The binder covered two neighbouring patches on an acetyltransferase from Erythrobacteraceae: an exposed tryptophan with the short helical turn after it, and a loop that offered both backbone hydrogen-bonding groups and hydrophobic side chains. The binder was a nanobody of 124 residues.

Target sequence: MNVKARIRRFVMQRYWKMDIHPSARIANTAYIDRTWPGGIHIGAGAIVDEEASVLTHDMTRGIYLDTHVGEGSYLGIRAIVMPGITIGKHCHILAGAVVTRDVADGQRVAGNPAKVVNAPKLDHEIAAI

Starting nanobody: QVQLQESGGGLVQAGGSLRLSCATSTHLSSIFAAAWFRQAPGKEREFVAVLMLRGDITDYANSVKNRFTISRDNAKNTVYLQMNSLKPEDTAVYYCAANEGRRGGTRPGYYANWGQGTQVTVSS

Folding the sequences together gives this model.
């Protein structure tokens, strides 16, 4: 992690008091909601890619909610995790997904609203038809 | 369920101050959010202030910004509303609300637990 990234991480963890595991990787352009930093929970080995958003506040609804990105999960480029969502462990939130429901461990989701998608099939899995 | 009990209301002259207290039956570490709402006669219950206890993030209705402060004392399991520069328009029954759940915010419907209210009357 370079100097700029270390400074940003320090601000998020020490100044904003966000619950972000030290091994999580957060892109410089990702938006981690500081309107209520106490609602941010990002687990070990999680990746938040460029321009992705992890939200804890919705001004229109006037609501604050805990939001979790589970261990080892990947938030793709420009993905949005809505306030109050729990992303489980080892999930893949594909690029551009807007996550409006909790995502169970190991799931891949895409689209707006995000829905579970199949992993690419292996040749032996395809042959059954 | 969290029990909430307000106190500190009363009659005060315009420009004066009052501090409302909201005692909780549980330790504040179990409280996700605490809020104050108020209801004047013939009006709907309106948002006054909210405290998100993890991180002490606060928000206020525009009508009370810079005059009212929500705060807490963990040792006493109490949430406060300090009300300064009171106006006759602040006259209302003030309610404490709280959740142990997973939400807080500015709408009464977000809260499962409510106190019985305390009257604040601001005279001209």
């Amino acid at each position: 992690m370079n100097v700029k990234a270390r400074i940003r991480r320090f601000v998020m963890q020490r100044y904003w008091k966000m619950d972000i595991h030290p091994s999580a990787r957060i892109a410089n352009t990702a938006y981690i909601d500081r309107t209520w930093p106490g609602g941010i929970h990002i687990g070990a080995g999680a990746i938040v890619d460029e321009e992705a958003s992890v939200l804890t506040h919705d001004m229109t609804r006037g609501i604050y909610l805990d939001t979790h990105v589970g261990e080892g999960s990947y938030l793709g480029i420009r993905a949005i995790v809505m306030p109050g969502i729990t992303i489980g462990k080892h999930c893949h939130i594909l690029a551009g997904a807007v996550v409006t429901r909790d995502v169970a461990d190991g799931q891949r989701v895409a689209g707006n609203p995000a829905k579970v998608v199949n992993a690419p099939k292996l040749d032996h899995e395809i042959a059954a038809i | 369920q969290v029990q909430l009990q307000e106190s500190g209301g009363g009659l005060v002259q315009a420009g004066g101050s009052l501090r409302l207290s909201c005692a909780t039956s549980t330790h504040l570490s179990s409280i996700f959010a605490a809020a104050w709402f108020r209801q004047a006669p013939g009006k709907e219950r309106e948002f006054v202030a909210v405290l998100m206890l993890r991180g002490d993030i606060t928000d206020y209705a525009n009508s009370v910004k810079n005059r009212f402060t929500i705060s807490r004392d963990n040792a006493k399991n109490t949430v406060y509303l300090q009300m300064n520069s009171l106006k006759p328009e602040d006259t209302a029954v003030y309610y404490c609300a709280a959740n142990e759940g997973r939400r807080g915010g500015t709408r009464p419907g977000y809260y499962a637990n409510w106190g019985q209210g305390t009257q604040v009357t601001v005279s001209s």

Residues are numbered sequentially along each chain, not by an antibody scheme. All structures and outcomes here were computed, and none was measured in the lab.

At the start, the binder's CDR1 and CDR2 gathered around target W36, while its CDR3 ran along the target loop from T60 to D66.

## Trial 1

Changing F to Y at position 32 and G to S at position 104 was predicted to be severely damaging. In CDR1, F32 had rested against target W36, L65 and D66, while G104 in CDR3 had made a backbone-to-backbone hydrogen bond with target Y64. The variant could not be placed reliably, and this trial alone could not separate the edits.

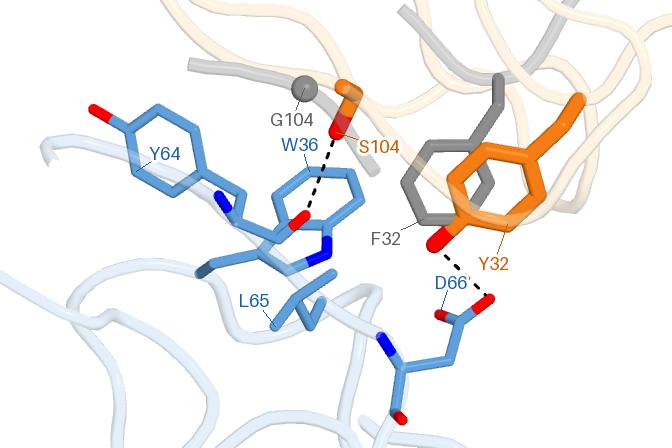
F to Y at 32 and G to S at 104, with old side chains in gray, new ones in orange and target W36, Y64, L65 and D66 in blue. Only one of the repeated predictions is pictured each time, with dashes for its possible hydrogen bonds; the description keeps to bonds found in a majority of the models.

## Trial 2

Three CDR3 edits, R to F at position 103, G to M at position 104 and Y to V at position 110, sent computed binding far down. R103 and Y110 had both leaned on target I63, and Y110 had hydrogen-bonded to the backbone of target R61. Valine cannot make that bond, and methionine may have crowded position 104, but no dependable complex emerged to show either effect.

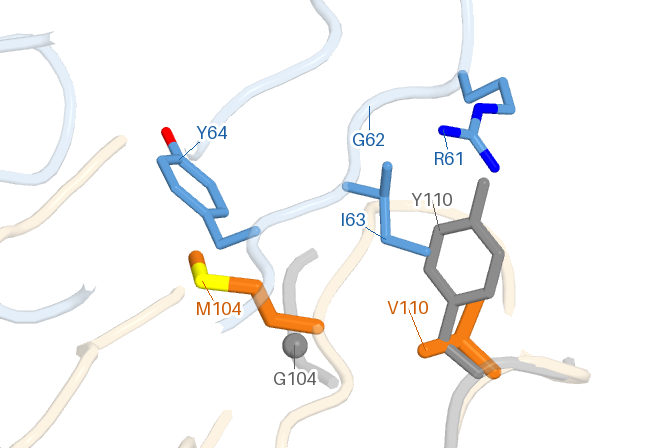
G to M at 104 and Y to V at 110, overlaid on the earlier pose beside target R61 to Y64.

## Trial 3

With G to S at position 104 and Y to Q at position 110, the design scored far below the running best. Its placement was uncertain. Glutamine can donate a hydrogen bond, but it lacks the ring that tyrosine had laid against target I63.

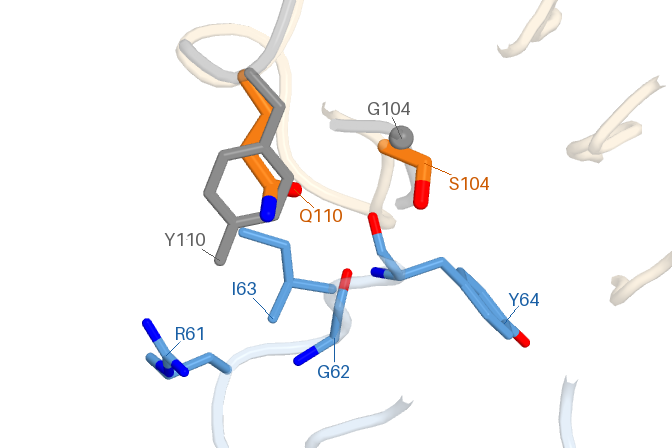
Y to Q at 110 and G to S at 104, overlaid on the earlier pose near target R61 to Y64.

## Trial 4

F to E at position 32 and R to E at position 54 were predicted to diminish binding sharply. R54 in CDR2 had formed a salt bridge with target D66 and hydrogen bonds to W36 and the G38 backbone. No reliable pose remained. Both edits put negative charge where the old side chains had met D66, so repulsion was a plausible cause.

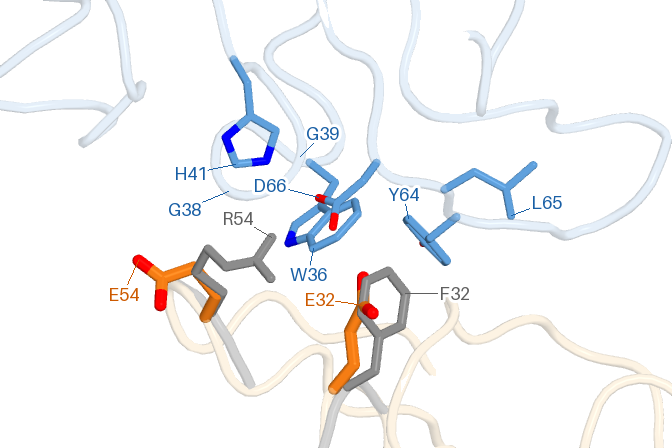
R to E at 54 and F to E at 32, overlaid on the earlier pose with target W36, G38 and D66.

## Trial 5

Computed binding fell steeply with R to L at position 102, G to L at position 104 and Y to L at position 110. R102 in CDR3 had only grazed target Y64, L65 and D66, whereas the other two residues had hydrogen-bonded to the loop's backbone. The more hydrophobic CDR3 found no convincing fit, and the starting design remained the running best.

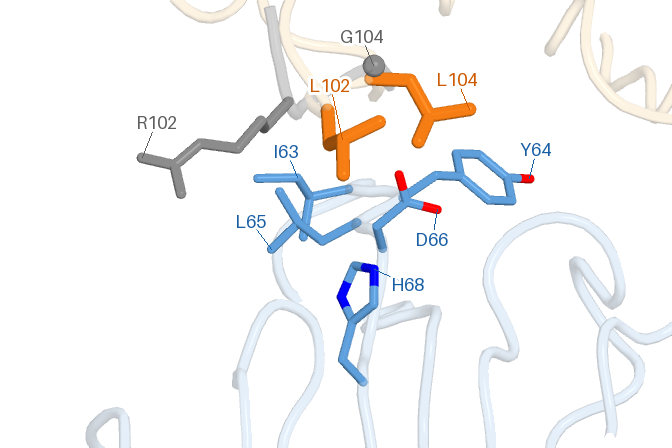
R to L at 102 and G to L at 104, overlaid on the earlier pose along target I63 to D66.

## Trial 6

F to Y at position 32, on its own, was predicted to be advantageous. The ring still lay against target W36 and D66, though no longer L65, and the residue gained hydrogen bonds to W36 and the D66 backbone. A hydroxyl seemed to suit this partly polar spot. The edit was carried forward, and it pointed to serine at 104 as the problem in trial 1.

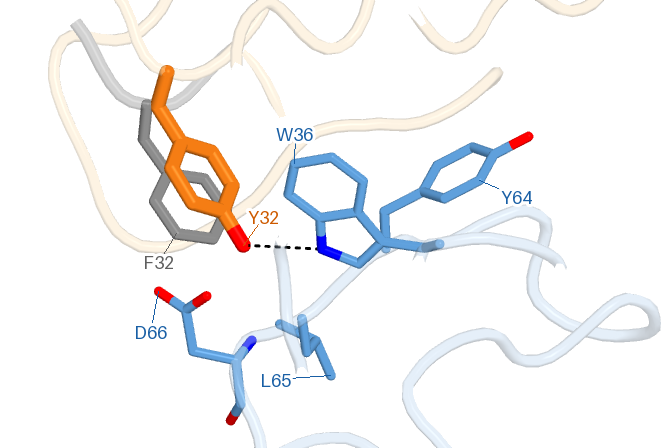
F to Y at 32, with target W36, Y64, L65 and D66.

## Trial 7

T to V at position 106 and A to D at position 112, both in CDR3, were together predicted to boost binding. V106 lost threonine's side-chain hydrogen bond to target G62 but kept the backbone bond and the close packing, so the hydroxyl appeared dispensable. Position 112 had no lasting contact with the target before or after. The contacts did not explain the gain, and both edits joined the running best.

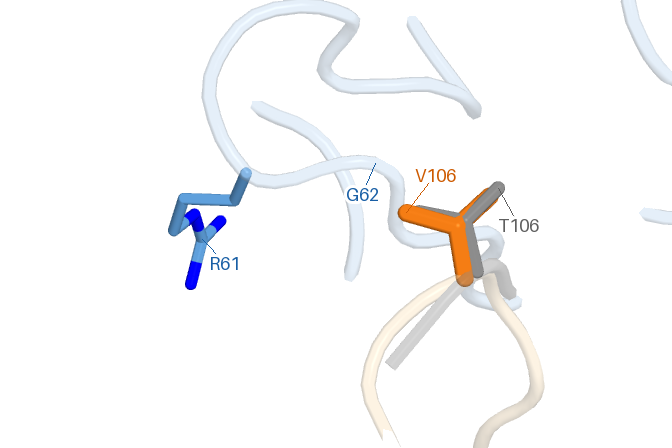
T to V at 106, beside target R61 and G62.

## Trial 8

The combination of R to K at position 54, G to S at position 104 and Y to S at position 110 scored far below the running best. No trustworthy pose was found. Lysine kept the charge facing target D66 but lacked arginine's broad hydrogen-bonding head. With serine at 104 already suspect and the ring at 110 gone, lysine's own effect was unknown.

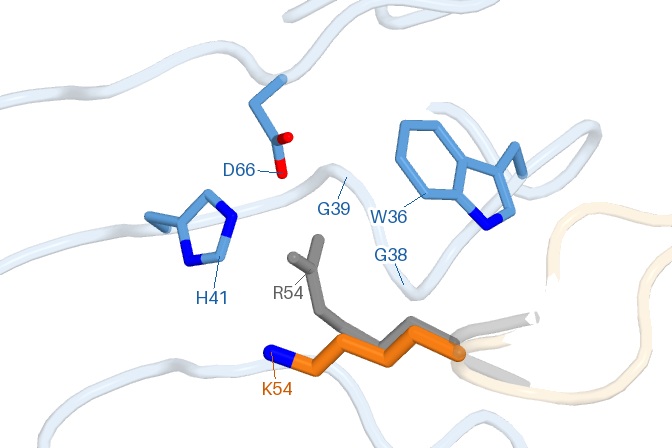
R to K at 54, overlaid on the earlier pose near target W36, G38 and D66.

## Trial 9

A lone edit, G to M at position 105, was predicted to be highly damaging. This CDR3 glycine had only brushed target G62, I63 and Y64, yet replacing it left the binder without a settled position. It lay between two residues that bonded to the target's backbone, so it may have supplied a backbone shape or a close approach that methionine could not.

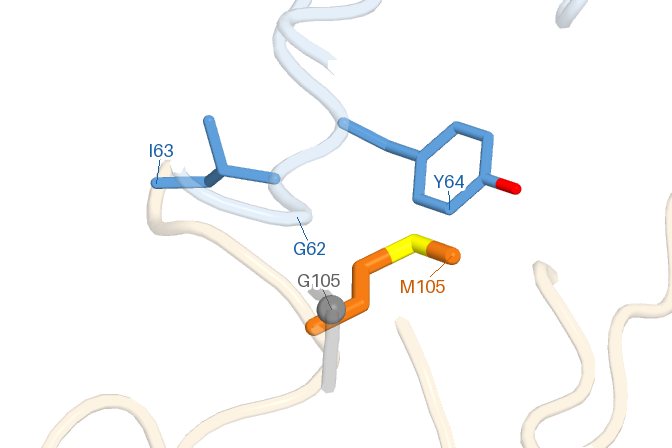
G to M at 105, overlaid on the earlier pose against target G62, I63 and Y64.

## Trial 10

Y to I at position 32 with G to N at position 105 drove computed binding far down. Isoleucine removed the ring next to target W36 and the hydroxyl that had reached D66, while asparagine replaced a glycine already seen to be sensitive. Either could have accounted for the lack of a reliable complex.

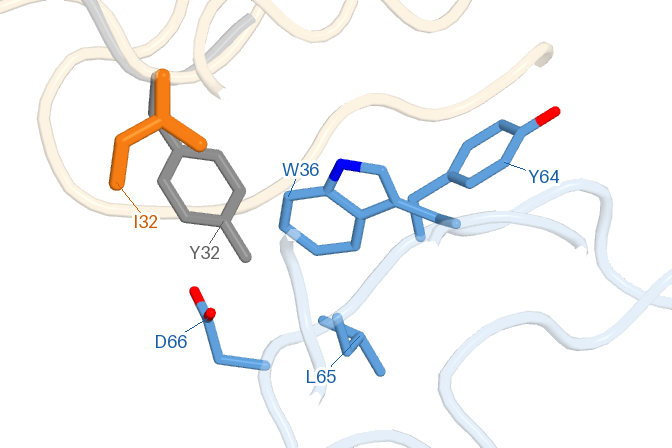
Y to I at 32, overlaid on the earlier pose with target W36 and D66.

## Trial 11

R to I at position 103 and Y to L at position 110 were predicted to diminish binding greatly. Both new side chains touched target I63, I103 also reached L65, and binder Y32 gained a hydrogen bond to W36. However, position 110 lost its bond to the R61 backbone, binder R107 lost its bond to T60, and binder R54 lost its backbone bond to W36. Extra hydrophobic contact apparently did not make up for these.

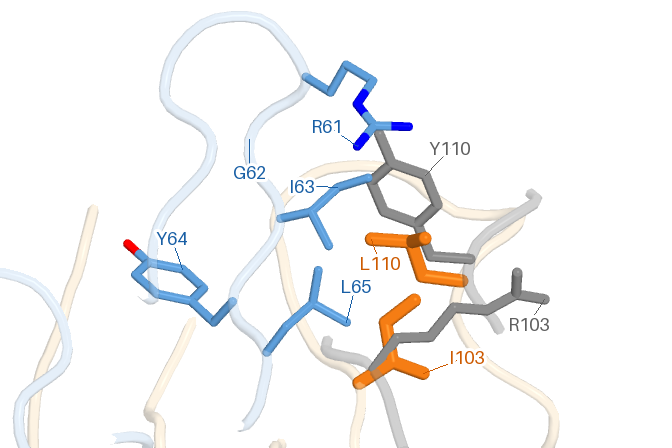
R to I at 103 and Y to L at 110, along target R61 to L65.

## Trial 12

Computed binding went down after R to M at position 102, R to Q at position 107 and Y to F at position 110. M102 stayed at the fringe, as arginine had. Q107 in CDR3 kept a hydrogen bond to the backbone of target R61 but lost the one to T60, along with the packing against R61. F110 lay against G62 and I63 but had no hydroxyl for R61. The decline plausibly reflected a looser hold on this end of the loop.

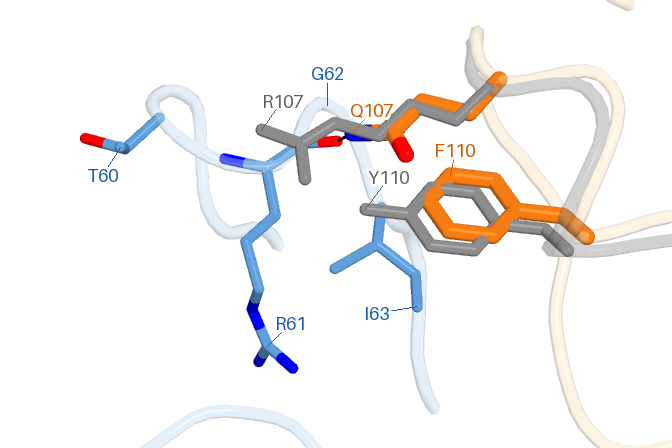
Y to F at 110 and R to Q at 107, with target T60 to I63.

## Trial 13

R to L at position 54 and R to S at position 107 proved very damaging in the prediction. L54 gave up target W36, G38 and the D66 salt bridge, and lay against K17 instead, while S107 made no consistent contact. Binder Y32 also lost its bond to the D66 backbone, and binder R103 left I63. Removing an arginine from each end of the interface seemed to have let the binder shift.

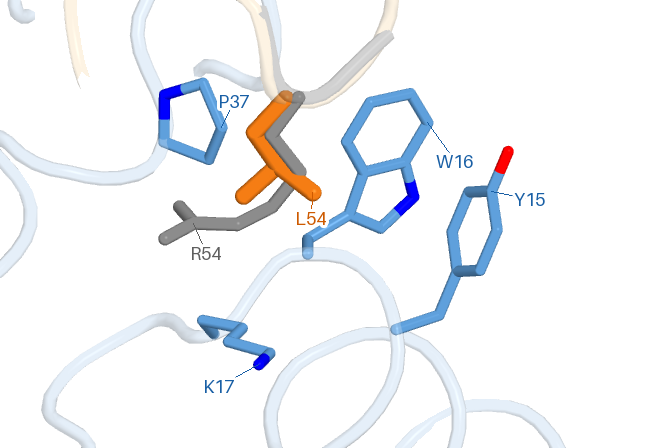
R to L at 54, with the old binder laid onto the new pose near target Y15, W16, K17 and P37.

## Trial 14

A variant with M to W at position 52, G to H at position 105 and Y to Q at position 110 scored far below the running best. M52 in CDR2 had nestled against target W36 and Y64, where a rigid tryptophan may have been too bulky. The pose was unreliable, however, and the CDR3 edits could equally have been responsible.

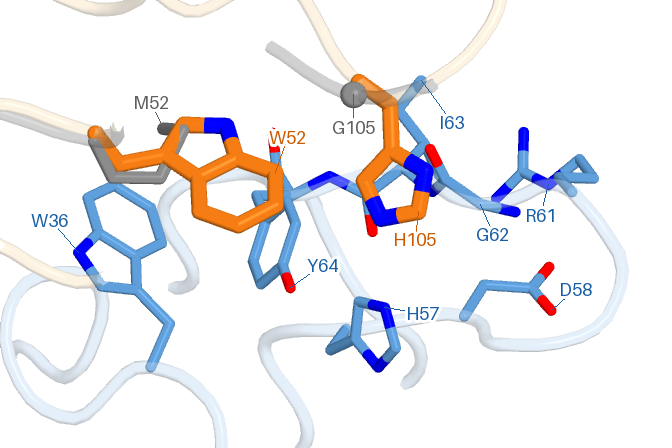
M to W at 52 and G to H at 105, overlaid on the earlier pose with target W36 and R61 to Y64.

## Trial 15

Y to F at position 32, I to V at position 57 and N to T at position 99 were together predicted to boost binding. F32 kept target W36 but lost tyrosine's hydrogen bonds to D66. V57 in CDR2 touched W36 and Y64, where isoleucine had touched W36 and P37, and binder R103 now reached L65. Position 99 in CDR3 stayed out of regular contact.

A snugger hydrophobic fit may have helped, but no edit was isolated, so this did not show that phenylalanine was better than tyrosine. All three were carried forward.

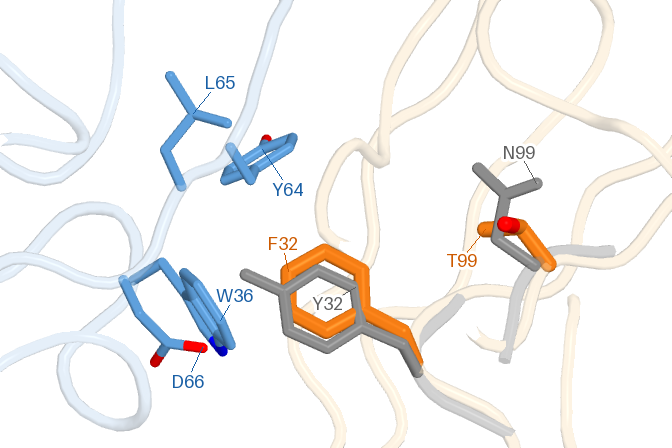
Y to F at 32 and N to T at 99, with target W36, Y64, L65 and D66.

## Trial 16

By itself, G to H at position 105 was predicted to diminish binding drastically. As with methionine, no credible pose survived. A polar ring and a flexible hydrophobic chain had now fared alike, suggesting that the stretch beside target G62 to Y64 needed glycine's small size or backbone freedom.

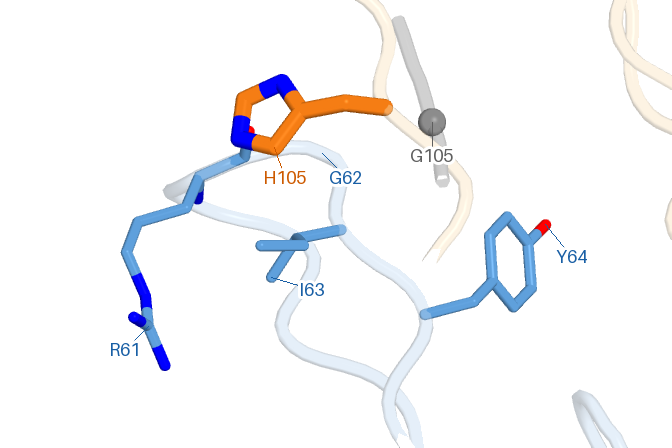
G to H at 105, overlaid on the earlier pose beside target R61 to Y64.

## Trial 17

Computed binding dropped heavily with V to E at position 106 and Y to P at position 110. Glutamate brought charge to a position that had sat against target G62. Proline removed the contacts with R61 and I63 and may have distorted CDR3. With no dependable structure, the cause stayed open.

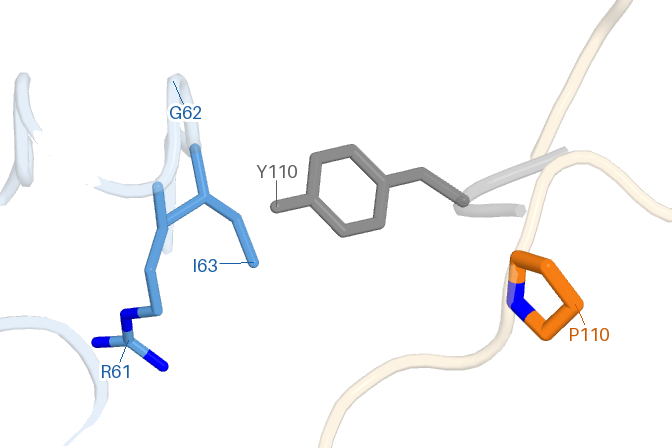
Y to P at 110, overlaid on the earlier pose near target R61, G62 and I63.

## Trial 18

V to P at position 50 and R to N at position 102 were predicted to be severely damaging, and the binder could not be placed with confidence. V50 in CDR2 had only skimmed target Y64, and R102 had lightly touched Y64, L65, G84 and T86. Such faint contacts did not explain the loss, though proline may have disturbed the strand leading into the CDR2 loop.

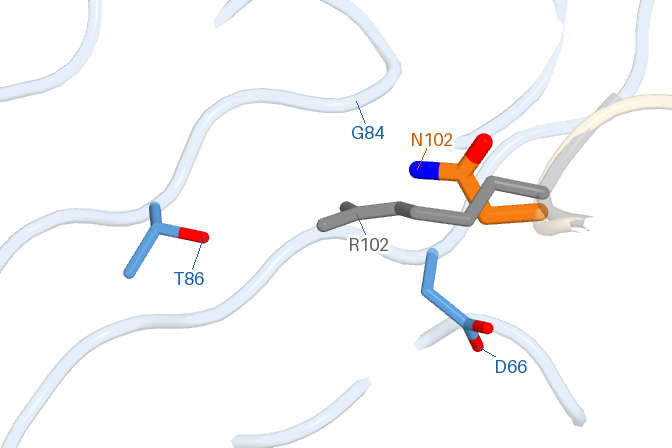
R to N at 102, overlaid on the earlier pose with target D66, G84 and T86.

## The overall best and what the target favored

The design from trial 15 was the overall best, with a confidently modelled interface and predicted binding far above the start. It carried I to V at position 57, N to T at position 99, T to V at position 106 and A to D at position 112, with position 32 back at phenylalanine.

Final nanobody: QVQLQESGGGLVQAGGSLRLSCATSTHLSSIFAAAWFRQAPGKEREFVAVLMLRGDVTDYANSVKNRFTISRDNAKNTVYLQMNSLKPEDTAVYYCAATEGRRGGVRPGYYDNWGQGTQVTVSS

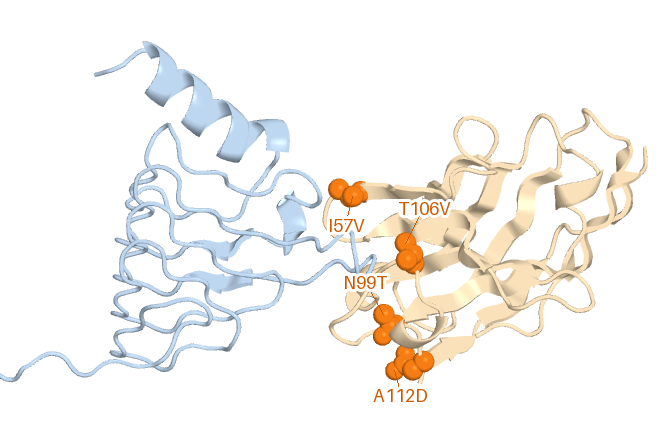
The whole final complex, with the target in pale blue, the binder in pale orange and side chains that differ from the start as orange spheres.

Around target W36, the predictions favored an aromatic residue, F or Y, at binder position 32, with moderately sized hydrophobic side chains at 52 and 57 that also met Y64. They favored arginine at 54, linking W36 and G38 with a salt bridge to D66.

Along the target loop, they favored backbone pairing from binder G104 to Y64 and from position 106 to G62, where valine or threonine served. Binder R107 and Y110 supplied hydrogen bonds to the backbone at T60 and R61, while R103 covered I63 and L65. Every variant that replaced R54, R103, R107 or Y110 scored lower, although none of these was changed alone.

The clearest thing to avoid was a side chain at binder position 104 or 105, even though G105 hardly contacted the target. More tentatively, the predictions disfavored acidic residues facing D66, and giving up hydrogen bonds to the backbone at T60 and R61 in exchange for hydrophobic contact.